# Editing a nanobody against yeast RAM2

The starting design was a 124-residue nanobody set against a mostly helical surface of Saccharomyces cerevisiae RAM2, the alpha subunit of protein farnesyltransferase and geranylgeranyltransferase type-1. All structures and binding changes here were computed, not measured.

Target sequence: MEEYDYSDVKPLPIETDLQDELCRIMYTEDYKRLMGLARALISLNELSPRALQLTAEIIDVAPAFYTIWNYRFNIVRHMMSESEDTVLYLNKELDWLDEVTLNNPKNYQIWSYRQSLLKLHPSPSFKRELPILKLMIDDDSKNYHVWSYRKWCCLFFSDFQHELAYASDLIETDIYNNSAWTHRMFYWVNAKDVISKVELADELQFIMDKIQLVPQNISPWTYLRGFQELFHDRLQWDSKVVDFATTFIGDVLSLPIGSPEDLPEIESSYALEFLAYHWGADPCTRDNAVKAYSLLAIKYDPIRKNLWHHKINNLN

Starting nanobody: QVQLVESGGGMVQPGGSLRLSCAASGFIFSIYAMSWVRRAPGKGPEWVSTISWSGGSTSYADSVKGRFTISRDNAKNTLYLQMNSLKPEDTALYYCARDLTTYYDSSGSEFDYWGQGTQVTVSS

Structure prediction before any mutation:
Amino acid sequence: MEEYDYSDVKPLPIETDLQDELCRIMYTEDYKRLMGLARALISLNELSPRALQLTAEIIDVAPAFYTIWNYRFNIVRHMMSESEDTVLYLNKELDWLDEVTLNNPKNYQIWSYRQSLLKLHPSPSFKRELPILKLMIDDDSKNYHVWSYRKWCCLFFSDFQHELAYASDLIETDIYNNSAWTHRMFYWVNAKDVISKVELADELQFIMDKIQLVPQNISPWTYLRGFQELFHDRLQWDSKVVDFATTFIGDVLSLPIGSPEDLPEIESSYALEFLAYHWGADPCTRDNAVKAYSLLAIKYDPIRKNLWHHKINNLN
Amino acid sequence: QVQLVESGGGMVQPGGSLRLSCAASGFIFSIYAMSWVRRAPGKGPEWVSTISWSGGSTSYADSVKGRFTISRDNAKNTLYLQMNSLKPEDTALYYCARDLTTYYDSSGSEFDYWGQGTQVTVSS
């Protein structure tokens, strides 16, 4: 890390009301010095190597400070315009940002800044983004900000070629990972104008295989319903998915509704919910939907009983 | 700043062995695939070998299969190329390159950084 001389710079003090000054009592002398220098250099609009280094030091101790990220962006934009190799300059900034990301995995300012760098970049590459995205998802596979950035990249580059395989890999690693299931749907909604019959059949088989492995996993059931709602005119899946879902509830619909202790265990309450939703759409099967919702309210998902009663009322 | 510094080159007789090293700094080495590329006098660049980020997958050009072994030490941020049974046609400047190749990418290698190279000369 280079050491720079700031002896020509007069640090600017914090200008606050009295309540803000009470919050300031906890600042270290080093923090006060860094912030005073930053305020001075910002006011001078100094876009220099020492100013760039100062922003890095401040980000290290105060990574949520929006003003310093904006100032750094202005410095980078200026200095890249003077560089003989603009692509190399911005790639070095992205590599620096990778190190900041590793040290601050929950900071969303990093991802907003990264988007700004890619928009500025004369030759941005989705392949260059993949290593840091993999690292961050491997560290926390449910990190909303990282997933949101990956989706932004797919749209920005118009490139979805790896996303189905990537979502599949994450589901194989952890079948309960709802973020991976959600990203798989994002692929089907955004990647193609036309989805072939073979692709749709393969997707149904994928969903059914994952449900069979862990029938009481909500993620693939929610995914299945969403996939049907989006593509139902093209699927012709209705009897197949109904027959499949029925295998997880046994004969519970042929039993009288009694006390919860008189009802058998079932393999999936989510299968029962899926069937209730399906049957509720057709007046000919409405009685089956009412019974399925009643069973959910009584035994198989009583925590959500008010929802099931509401669903029954809406069928009238 | 990304730096890739090759070493271990030199002059060797046909049939001899050399081990090249590449010291990496300024990036997270363990999440990138790495490659060796060589350039013989008067020729363009020739891909030699690639190793995955974990070291679990390797690939080689046909001209070096069975003679060269690529490896990495992620704890030391170092890439290696063991070159055995060296031939005069292996004479080249050898570069270490950061490779953007992923497990799912069949389109071939894409390199975004490489070093200055280390000279390997195979002659009597």

Numbering is sequential along each chain, with no antibody scheme, and residues are the nanobody's unless marked as the target's. In CDR1, I28 lay against target D98, E99 and L102, while I31 and Y32 met target P131. CDR3 made salt bridges from R98 to target D95, from D105 and E110 to target K127, and from D112 to target R128. Its Y104 rested on target H162, A165 and D169. This design was the first incumbent, the running best on which edits were made.

1. The first round combined I28F and W53G. I28 had touched target D98, E99 and L102, and W53 in CDR2 had touched target K134. The pair ranked lower than the incumbent and was dropped. The variant could not be placed reliably, so contacts offered no explanation.

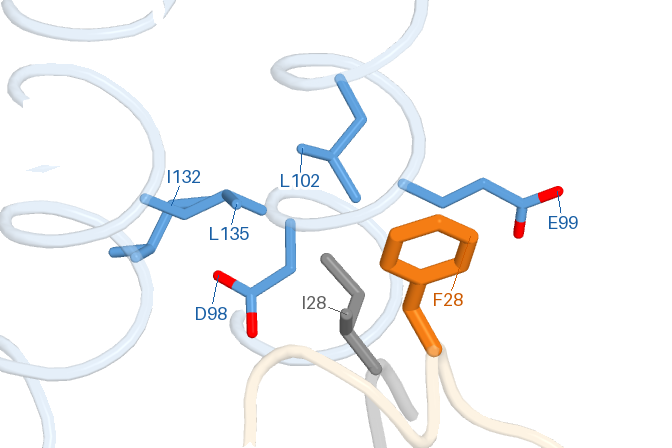
I28F near target D98, E99, L102, I132 and L135, with the old side chain gray, the new one orange and target residues blue. Dashes in these pictures mark polar contacts in a single prediction; the description keeps to bonds found in a majority of the models.

2. W53G was next paired with T102P in CDR3, replacing side chains that met target K134 and L130, respectively. The variant scored slightly above the incumbent and replaced it. G53 made no steady contact, P102 reached target K127 as well as L130, and Y104 lost target A165. Proline may have helped by adding packing or stiffening the loop, though neither edit was isolated.

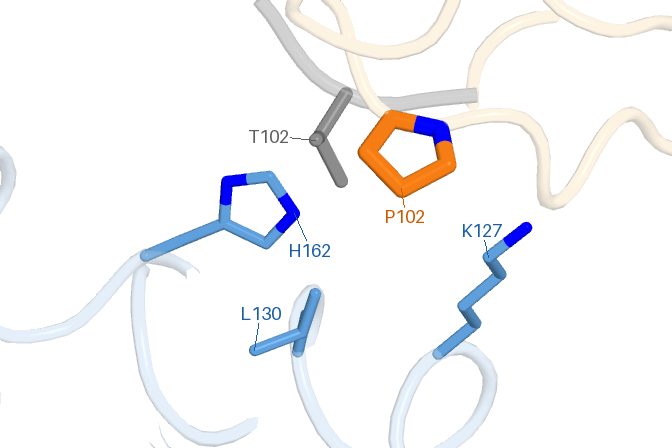
T102P beside target K127, L130 and H162.

3. T101S removed a methyl group from a CDR3 residue with no steady target contact. The edit was predicted to diminish binding and was not kept. No dependable structure emerged, so a role for the branched threonine in shaping the loop remained a guess.

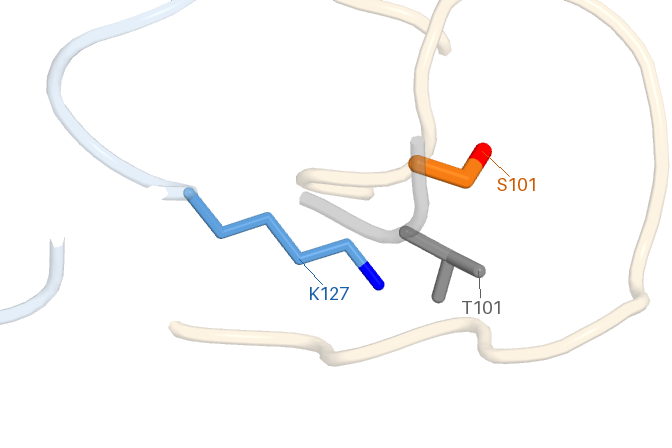
T101S with target K127.

4. P102T and F111M were made together in CDR3. P102 had rested against target K127 and L130, whereas F111 had no lasting contact. The modelled interaction got weaker, and the incumbent stayed. The variant's placement was too uncertain to show why.

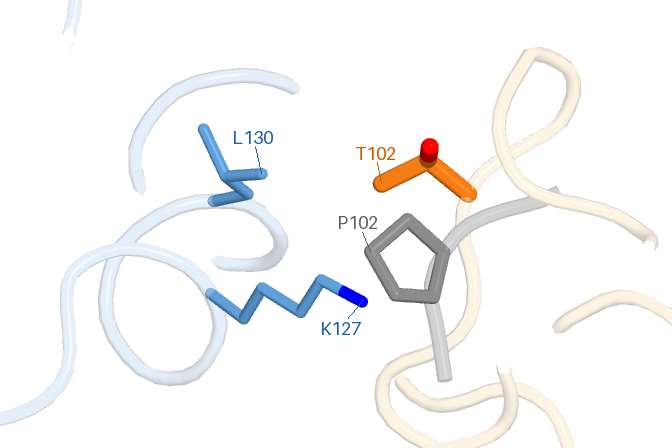
P102T next to target K127 and L130.

5. I31L was combined with P102T. I31 had covered target P131 and L135, and P102 target K127 and L130. This variant ranked far lower and was discarded, with no trustworthy binding geometry. Leucine's different branching may have suited that nonpolar patch poorly, but I31L was not tested alone.

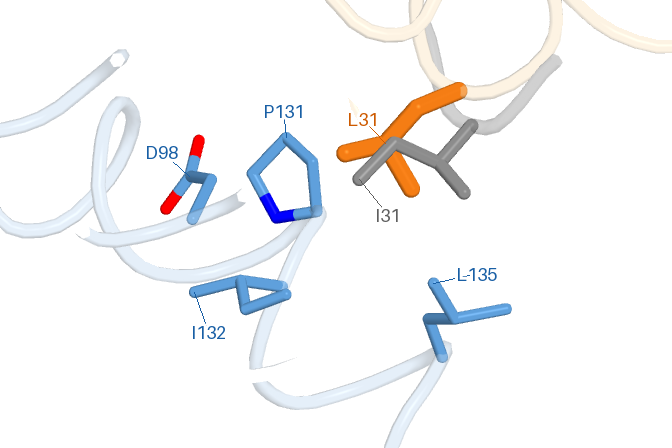
I31L among target D98, P131, I132 and L135.

6. This round brought together S54E, P102T and Y103P. S54 in CDR2 had no steady partner, P102 touched target K127 and L130, and Y103 in CDR3 hydrogen-bonded to target D169. The combination was predicted to boost binding and became the incumbent. Neither E54 nor P103 held a contact, T102 kept only target L130, and Y113 left target L88. Y104, however, gained a backbone hydrogen bond to target H162 and packing against target A165 and Y166. Proline restricts the backbone, so moving it to position 103 may have seated the neighbouring tyrosine better.

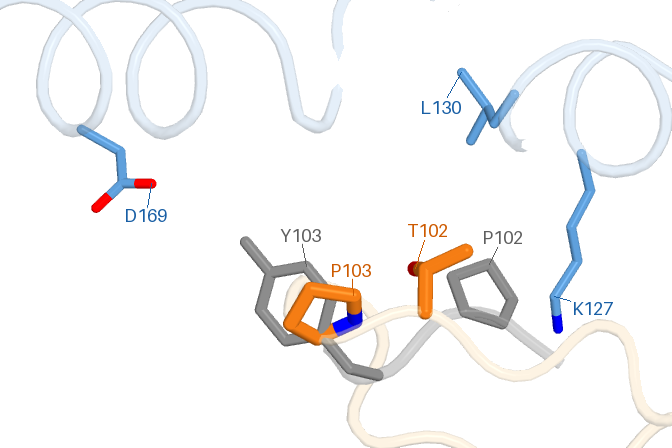
P102T and Y103P with target K127, L130 and D169.

7. E54S, P103Y and F111Y changed three residues that lacked steady target contacts. The result scored below the incumbent and was set aside. Y103 regained its hydrogen bond to target D169 and Y113 met target R128, but Y104 lost target A165 and Y166, and framework V2 lost target D95. S54 and Y111 found no partner. The packing of Y104 may have been worth more than the recovered bond.

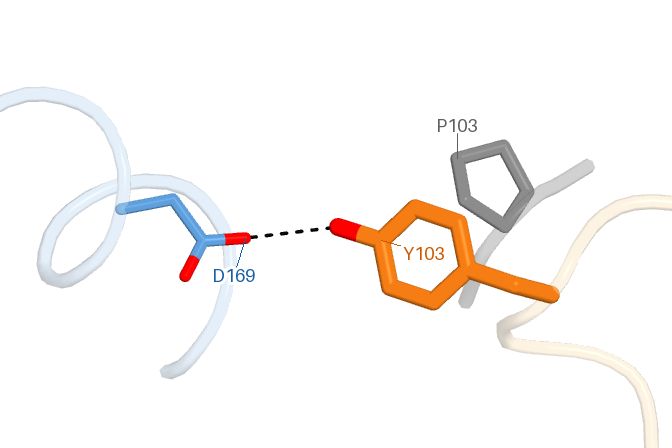
P103Y beside target D169.

8. E54S and P103Y were then joined by S109P in CDR3, all at positions without a stable hold on the target. The variant ranked lower, leaving the incumbent in place. Its position on the target was unresolved, and the new proline's effect could not be separated from that of the reversions.

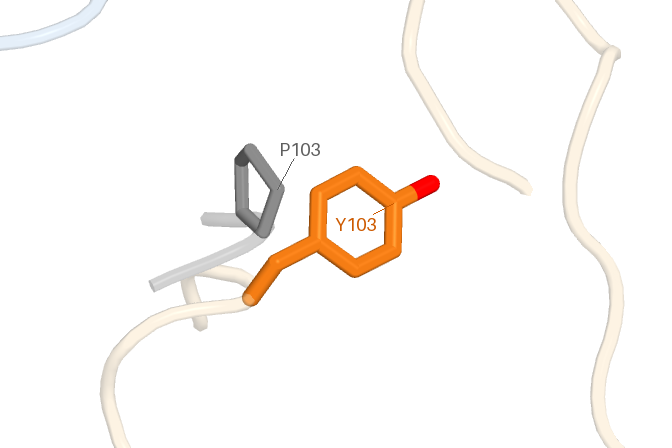
P103Y, with no target residue near enough to draw.

9. G53R accompanied E54S and P103Y, again replacing residues with no persistent contact. The modelled interaction got far weaker, and the edits were dropped. There was no reliable complex to inspect. A long, positive arginine may have been unwelcome near target K134, which the original W53 had touched.

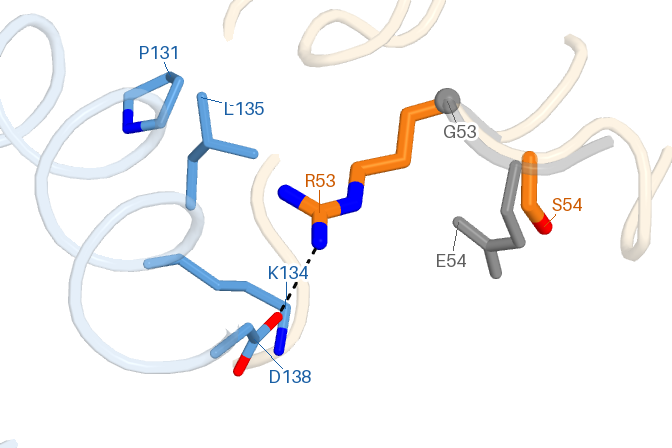
G53R and E54S near target P131, K134, L135 and D138.

10. A33W in CDR1 was tried with E54S and P103Y; none of the old residues had steadily engaged the target. The design scored slightly below the incumbent and was not kept. W33 and S54 made no steady contact, while Y103 lay against target K134 and Y166. Y104 gained a hydrogen bond to the backbone of target A165, D105 met target H162, and Y113 met target L88. These gains may have been offset as V2 left target D95 and Y32 lost a hydrogen bond to target D98.

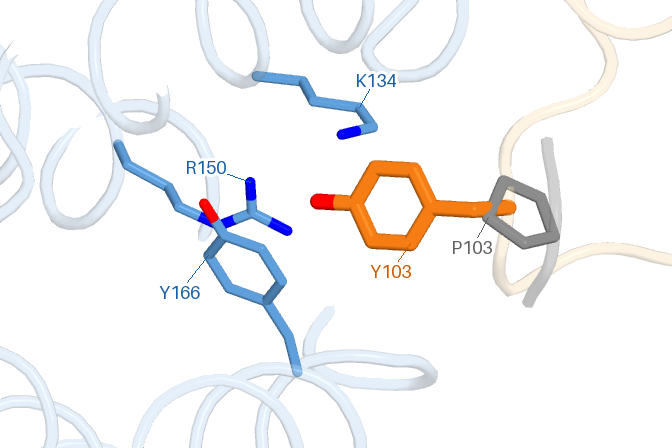
P103Y with target K134, R150 and Y166.

11. Y32W was paired with G53S. Y32 had hydrogen-bonded to target D98 and leaned on target P131, while G53 had no steady contact. The pair ranked far higher and became the incumbent. W32 gave up the hydrogen bond but spanned target R128 and P131. D105 gained target H162, Y113 regained target L88, and S53 had no regular partner. The broad indole ring, well suited to lying against arginine and proline, was a plausible source of the gain, though an effect of S53 on loop shape could not be excluded.

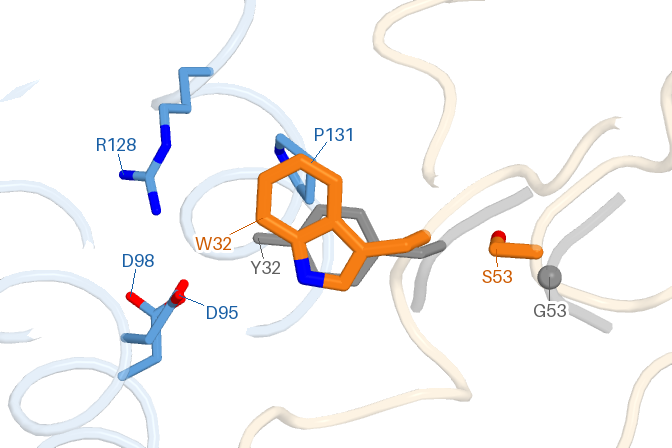
Y32W and G53S with target D95, D98, R128 and P131.

12. L100Q put a polar amide in CDR3 where leucine had nestled against target K127 and R128. This single edit was predicted to diminish binding greatly and was rejected. Q100 retained only target R128, and Y104 lost its packing against target D169, although framework Q1 gained packing with target K92 and E110 with target K127. Lysine and arginine have long hydrocarbon stems, which leucine probably covered better than glutamine could.

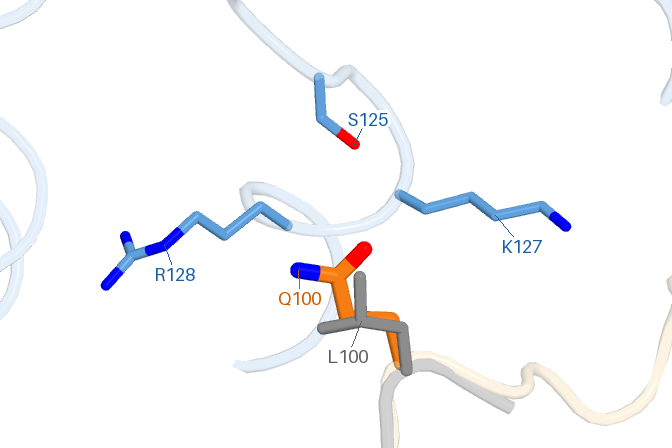
L100Q beside target S125, K127 and R128.

13. S107L enlarged a CDR3 residue that had no steady target contact. The variant ranked about level with the incumbent, which stayed. L107 also found no partner. Q1 and D105 gained hydrogen bonds to target K92 and H162, respectively, while T102 lost target L130, and Y104 lost target Y166 and its backbone bond to target H162. These shifts may have roughly cancelled.

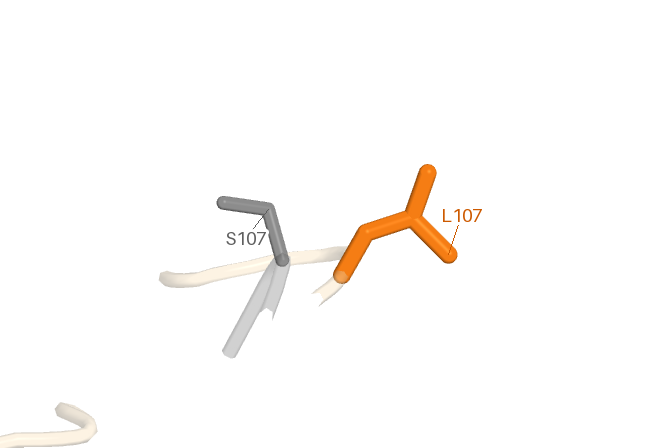
S107L, with no target residue within drawing range.

14. I28L altered the branching of the side chain lying against target D98, E99 and L102. Predicted binding was essentially unchanged, and I28 was retained. L28 met the same residues, suggesting that either aliphatic shape fitted. Elsewhere, E54 came near the like-charged target D138, D105 lost target H162, and Y113 lost target L88.

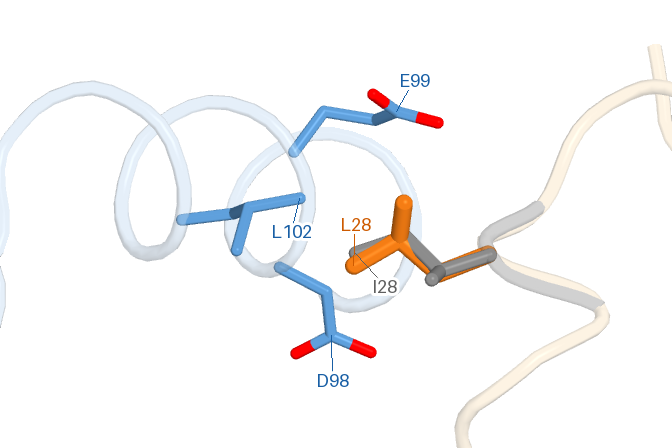
I28L against target D98, E99 and L102.

The best design was the incumbent from round 11, carrying Y32W, W53S, S54E and Y103P relative to the start. It ranked far higher than the starting design, and its interface was predicted with moderate confidence.

Final nanobody: QVQLVESGGGMVQPGGSLRLSCAASGFIFSIWAMSWVRRAPGKGPEWVSTISSEGGSTSYADSVKGRFTISRDNAKNTLYLQMNSLKPEDTALYYCARDLTTPYDSSGSEFDYWGQGTQVTVSS

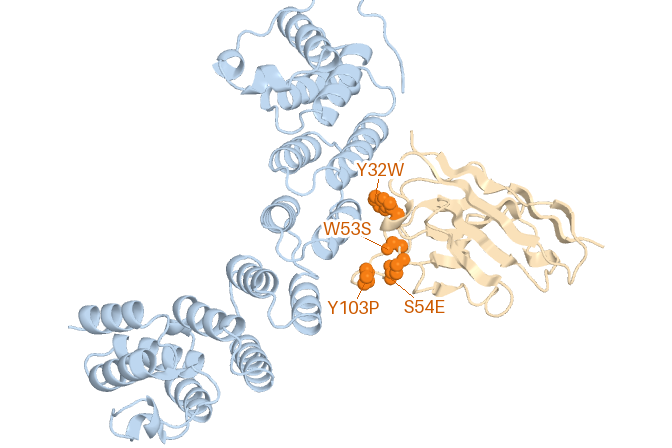
The final complex, with the target pale blue, the nanobody pale orange and side chains that differ from the start as orange spheres.

The predictions favored nonpolar packing combined with complementary charges. In CDR1, that meant isoleucine or leucine at 28 against target D98, E99 and L102, isoleucine at 31 against target P131, I132 and L135, and tryptophan at 32 across target R128 and P131. In CDR3, nonpolar L100 against target K127 and R128 had the clearest single-edit support. Aromatic Y104 covered target H162, A165, Y166 and D169, perhaps helped by P103. The salt bridges from R98 to target D95, D105 and E110 to target K127, and D112 to target R128 were present in both the starting and final designs, but were never tested by edits.

The predictions most clearly disfavored glutamine at 100 and, less sharply, serine at 101. F28, L31 and R53 appeared only in lower-ranked combinations, as did the joint reversal of E54 and P103, so the case for avoiding them was more tentative.